Fitting a nanobody to the strands of a phage-related protein

How does a binder grip a surface whose exposed side chains are mostly short? This site, on a phage-related protein from Xanthomonadaceae, consists of strands studded with threonine, valine and alanine, with charged residues among them and along a neighbouring loop. A nanobody must cover the small nonpolar groups while accommodating the hydroxyls and charges beside them.

The target: MSADAIFADAAVDLFAEQGVPATVRRGKDAPVAVTIIVQRNQERLGNYGVAVSCVDTVAFLVAAWTPQSGDVVVWTDLLGTHTRKVDGLPANDGFVATAVLHG

The starting nanobody: QVQLQESGGGLVQAGGSLRLSCAASGITEYIAFMAWYRQTPGKQRERIAIIVNPGLIHYVDSVKGRFTISRDDAKNTMYLQMNSLIPEDTAVYYCNLALFEDDGTPEFWGRGTQVTVSS

The two are predicted to dock like this:
Amino acid sequence: MSADAIFADAAVDLFAEQGVPATVRRGKDAPVAVTIIVQRNQERLGNYGVAVSCVDTVAFLVAAWTPQSGDVVVWTDLLGTHTRKVDGLPANDGFVATAVLHG
Amino acid sequence: QVQLQESGGGLVQAGGSLRLSCAASGITEYIAFMAWYRQTPGKQRERIAIIVNPGLIHYVDSVKGRFTISRDDAKNTMYLQMNSLIPEDTAVYYCNLALFEDDGTPEFWGRGTQVTVSS
């Protein structure tokens, strides 16, 4: 089994364990059903290691969706229904893409 | 105007079954999700099932294996099949959906339908 296959399997397992159902839409295209992982209040560090902001992030399996700035993500949890836009350039390791959400 | 109407509630003995329906009208945009909630007096409304599409459904643990959510997109109707009912399932059940609109993702709610499970 190649290293890429091992990482892909691990990513699928992570999303099966921790993911929540969501819908993502780009522009006026038909929405796409996806599983996401949301992380709240993640520190972003600037130069010299000083915290410059806290952000919420959403992660996608790249095989299912590769996020772009402006994508609208909708999900629900115990805190209610959330509608958020992807902001900026996602981090993407080829298996999982992680996007910052607009505040 | 988007409207949601639940039906199929009623009184049933423990161990019985009911099928709830939620008919949606006035839908002119894509549906982001549909969901069933329930509420007992004095408690917050809780989401018990959500459907994005037939392959992406989630239930809370208390109803897994007993309840089944489904959609008929041709009729814009959602269903909740409730089997093996217990008195703790007694609640008002609400239909919920969210739409993708140009200026947001508004949510809509039905008026609710009472389900009462007697021992």

All structures and outcomes here are computed by a structure prediction model, and none is measured. Numbering runs sequentially along each chain, without an antibody scheme. Each design makes one change to the reference, the best design so far, which is initially the starting nanobody.

The binder's A32, in CDR1, forms a backbone hydrogen bond with the target's T23. What happens with A32L?

Prediction: The modelled interface deteriorates sharply, and no reliable pose emerges. Leucine has the same backbone groups, so the likely trouble is bulk, which may prevent the close approach this bond needs.

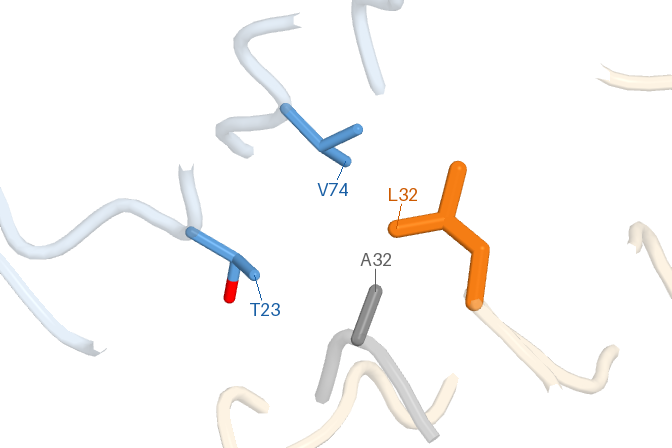
A32L beside the target's T23 and V74, with the old side chain gray, the new one orange and target residues blue. Throughout, dashed lines are the polar contacts of just the one model drawn; the text follows the consensus of the predictions, so the two can differ.

In CDR2, L56 rests against the target's P21, A33 and V34. How does L56M compare?

Prediction: The modelled interface holds steady. Methionine touches the same residues, suggesting that this nonpolar patch accepts either greasy side chain. The reference keeps leucine.

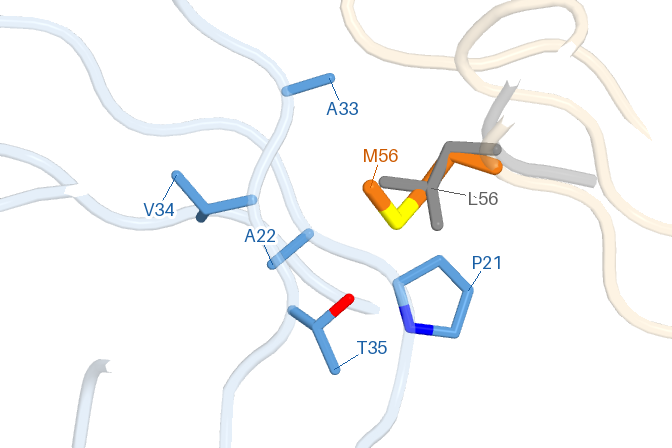
L56M with the target's P21, A33 and V34.

E107, in CDR3, lies against the target's T81 and hydrogen bonds to it. What does E107Q do, keeping the shape but removing the charge?

Prediction: The modelled interface deteriorates, leaving the binder's placement uncertain. A carboxylate may accept the threonine's hydrogen bond better than an amide does.

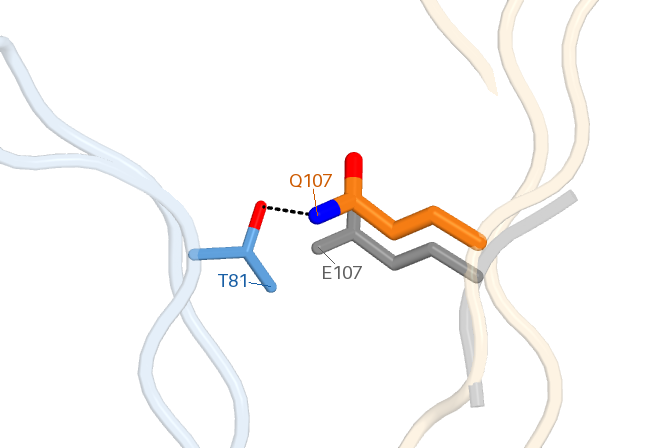
E107Q next to the target's T81.

The ring of Y30, in CDR1, covers the target's loop residues A30 and P31. What follows from Y30S?

Prediction: With serine, the modelled interface deteriorates and has no dependable pose. Aromatic rings pack well on proline, and serine is probably too small to replace that contact.

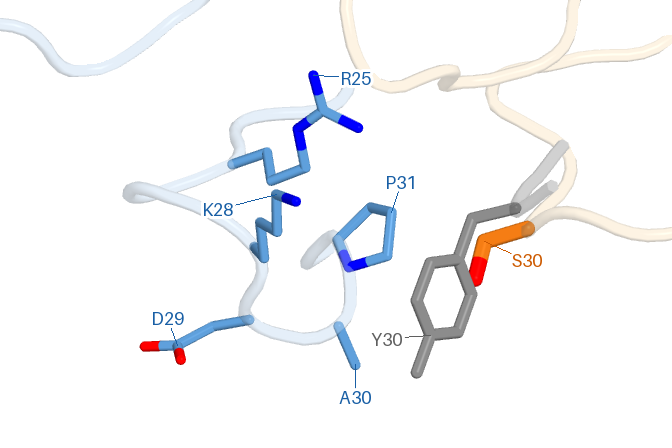
Y30S by the target loop from K28 to P31.

F100, in CDR3, sits among the target's T23, R25, P31 and V74. What is the effect of F100A?

Prediction: There is a large deterioration in the modelled interface, and the binder cannot be placed with confidence. A lone methyl presumably leaves empty the space where the ring joins strand and loop residues.

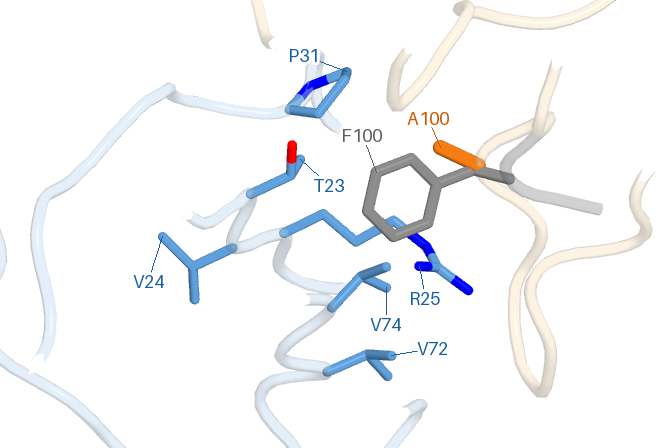
F100A among the target's T23, R25, P31 and V74.

Back in CDR1, F33 lies on the target's V74, T76 and T81. How does the larger ring of F33W fare?

Prediction: The modelled interface improves, and the pose shifts. W33 touches V74 and T81 but leaves T76. The binder's E29 gains a salt bridge with the target's R25, while its framework R47 hydrogen bonds to T81 and its I50 packs there. In exchange, A32 loses its bond to T23, and R47 loses its packing on T76 and its bond to that residue's backbone. The broader ring seems to reseat the binder, so the gain may belong to the whole arrangement. F33W enters the reference.

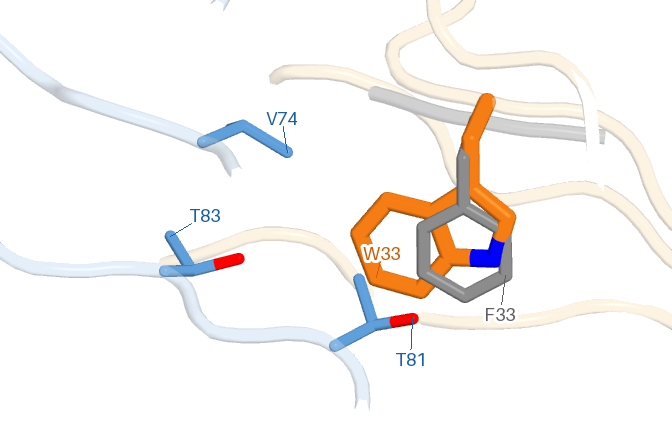
F33W with the target's V74, T81 and T83, the old binder laid onto the new pose.

In this pose, the binder's Y30 touches the target's D29 as well as A30 and P31. What about Y30D?

Prediction: The modelled interface deteriorates, with no trustworthy pose. Aspartate gives up the ring and may also be repelled by the target's D29.

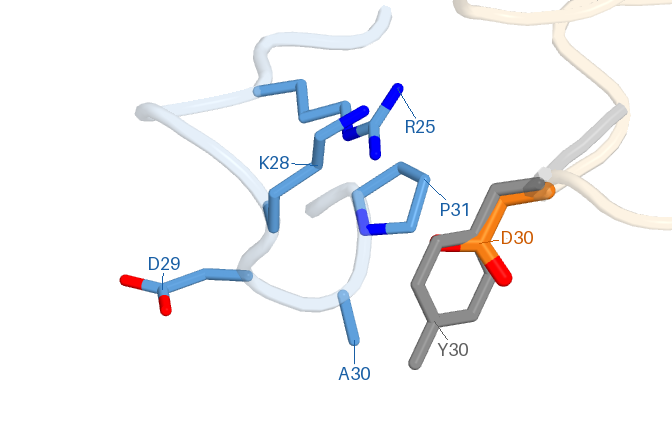
Y30D near the target's D29, A30 and P31.

T105, in CDR3, packs against the target's T83 and shares a hydrogen bond with it. What comes of T105A?

Prediction: Here the modelled interface deteriorates and the pose becomes uncertain. Alanine lacks both the hydroxyl and the branch, and either loss could matter.

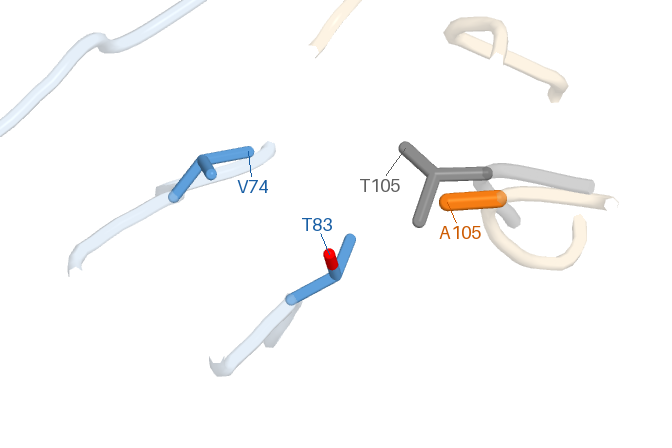
T105A opposite the target's V74 and T83.

T105M replaces that same partner of T83 with a longer, nonpolar side chain. How does it do?

Prediction: The modelled interface deteriorates severely, again without a convincing pose. Methionine cannot supply the hydroxyl and may be too long for the gap.

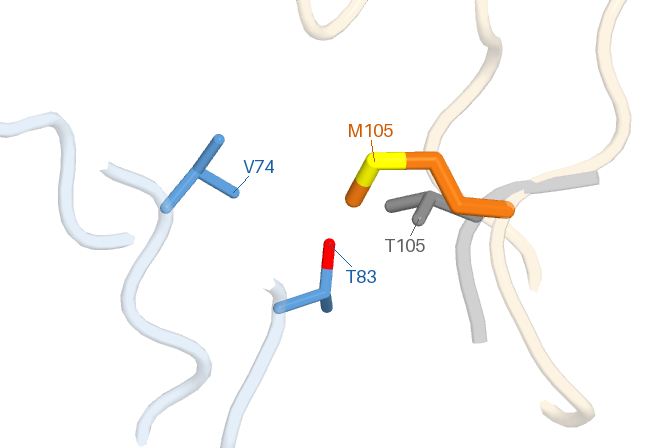
T105M opposite the target's V74 and T83.

D102, in CDR3, forms a salt bridge with the target's K28 and a backbone hydrogen bond with K85. Where does D102G lead?

Prediction: The modelled interface improves. G102 only grazes the target's V72, but the binder's D103 now packs on K85 and forms a salt bridge with it, and the binder's H58 comes to rest on T76. Glycine's flexibility may let the loop settle and present a different acid to a different lysine. The reference now carries F33W+D102G.

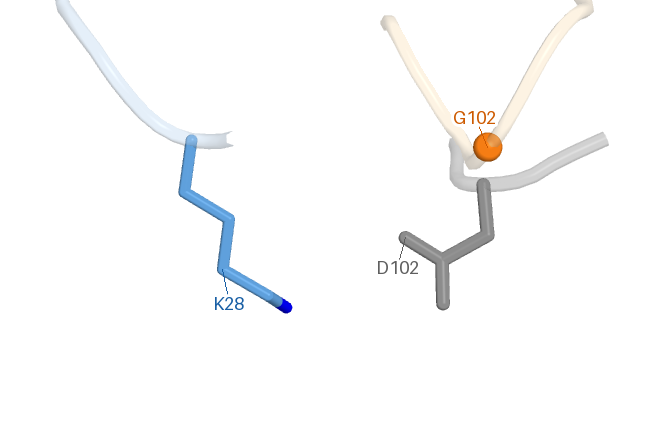
D102G with the target's K28.

The binder's Y30 still covers the target's D29, A30 and P31. What happens when Y30F removes only its hydroxyl?

Prediction: The modelled interface deteriorates, although phenylalanine touches the same residues. The contacts do not explain this, though a polar ring edge may suit the charged surroundings.

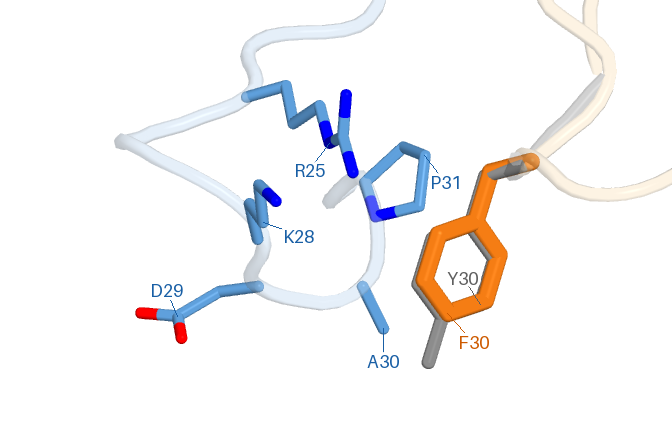
Y30F against the target's D29, A30 and P31.

And what if Y30W sets a double ring against those loop residues?

Prediction: The modelled interface is essentially unchanged. Tryptophan keeps the packing and adds a hydrogen bond to the backbone of the target's K28. Taken together, the variants here suggest a preference for a ring that carries a hydrogen bond donor. Tyrosine stays.

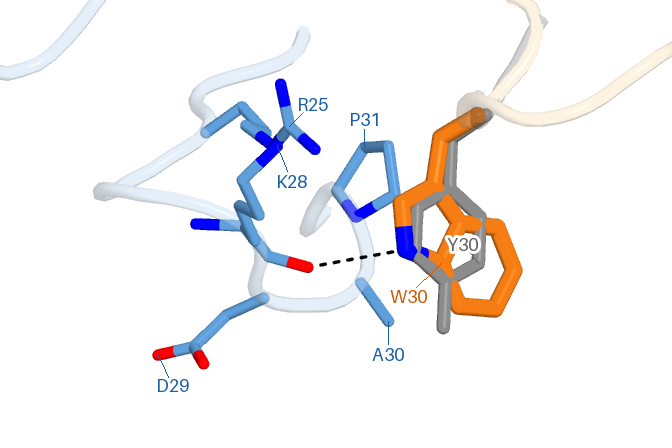
Y30W along the target loop from K28 to P31.

The binder's D103 lies against the target's K85 and pairs with its charge. What does D103W bring?

Prediction: The modelled interface deteriorates. Tryptophan packs on K85 and reaches the target's G70, but the salt bridge is gone, and the added surface apparently cannot make up for it.

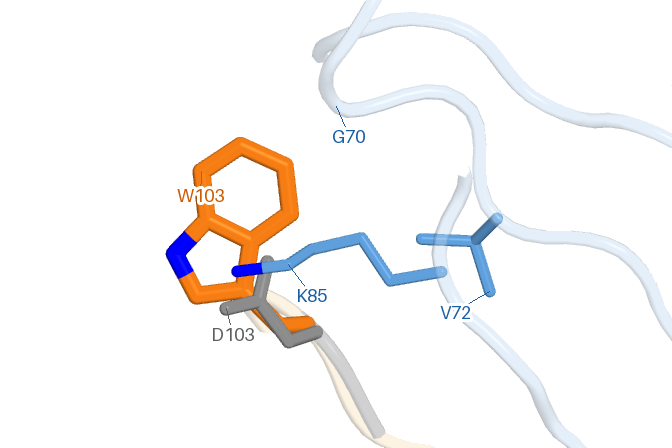
D103W with the target's G70, V72 and K85.

F100 now contacts the target's V72 along with T23, R25, P31 and V74. How does F100P turn out?

Prediction: The modelled interface deteriorates steeply, and no credible pose is found. Like alanine, proline probably cannot fill the aromatic ring's place, and it also constrains the CDR3 backbone.

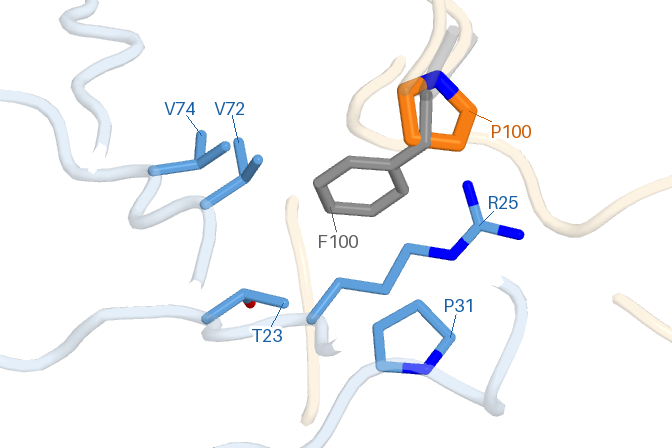
F100P among the target's T23, R25, P31, V72 and V74, the variant laid onto the earlier design's pose.

The binder's E29, in CDR1, forms salt bridges with the target's R25 and K28. What results from E29Y?

Prediction: A large deterioration of the modelled interface follows, with the placement left in doubt. A neutral, bulky ring is likely a poor substitute for an acid beside these positive charges.

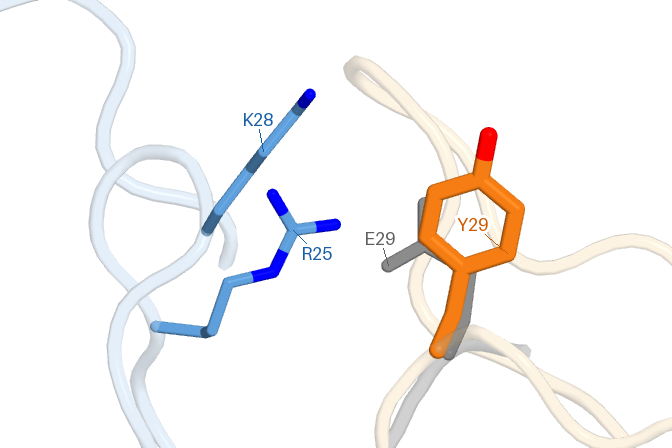
E29Y facing the target's R25 and K28.

H58, in CDR2, leans on the target's T76. What does H58E do there?

Prediction: The modelled interface improves. Glutamate also packs on T76 and shows no new bond, so the contacts leave the gain unexplained. H58E joins the reference.

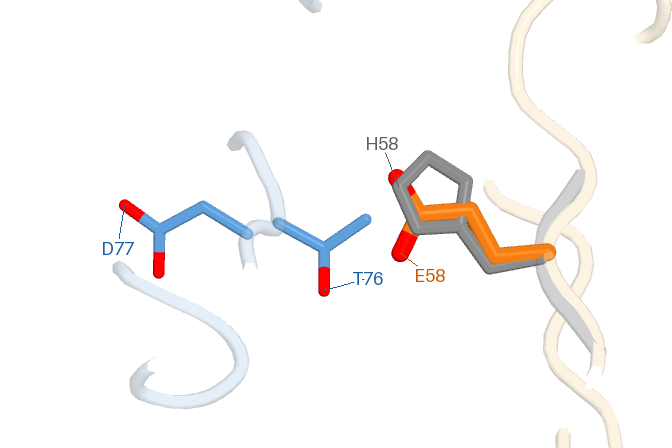
H58E near the target's T76 and D77.

The binder's T105 still packs on and hydrogen bonds to the target's T83. What about T105S, which keeps the hydroxyl and drops the methyl?

Prediction: The modelled interface deteriorates greatly, and no firm pose remains. Since alanine, methionine and serine all fall short, threonine's branched shape and hydroxyl may be needed together. Why serine costs more than alanine did is unclear.

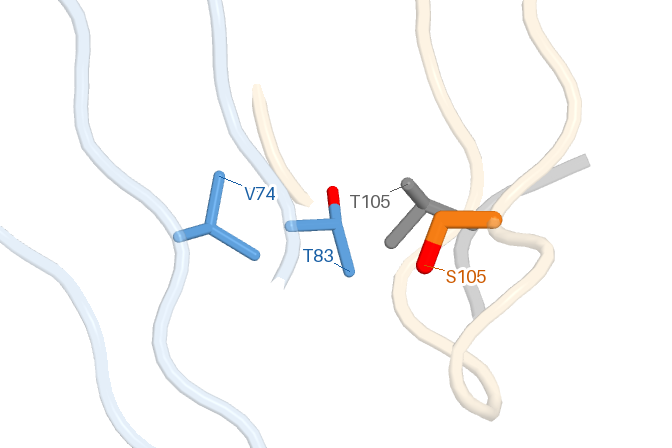
T105S opposite the target's V74 and T83.

The best design overall is F33W+D102G+H58E. Its modelled interface is far better than the starting one, although the prediction is only moderately confident.

Its sequence: QVQLQESGGGLVQAGGSLRLSCAASGITEYIAWMAWYRQTPGKQRERIAIIVNPGLIEYVDSVKGRFTISRDDAKNTMYLQMNSLIPEDTAVYYCNLALFEGDGTPEFWGRGTQVTVSS

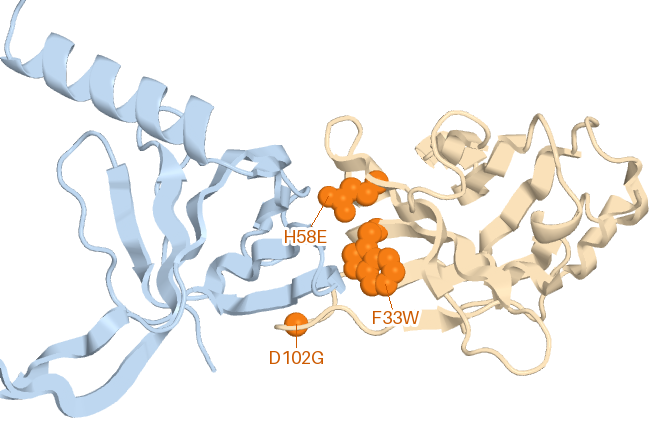
The whole final complex, with the target pale blue, the binder pale orange and the side chains that differ from the start as orange spheres.

What, then, does this target want? The predictions favor aromatic rings over its small side chains: the binder's F100 amid the target's T23, R25, P31, V72 and V74, W33 over V74 and T81, and tyrosine or tryptophan at binder position 30 against D29, A30 and P31. They favor acids at binder positions 29 and 103, facing R25 and K85, with a flexible glycine at 102. Threonine at 105 suits the target's T83, and glutamate at 58 is preferred to histidine beside T76. The binder's R47 and N53 supply further hydrogen bonds to the strands, though neither was varied.

The predictions argue against shrinking the rings at 30 and 100, trading the paired acids for aromatics, or replacing T105, even with serine. In the starting pose they also disfavor bulk at 32 and a neutral amide at 107, while position 56 accepts leucine or methionine alike.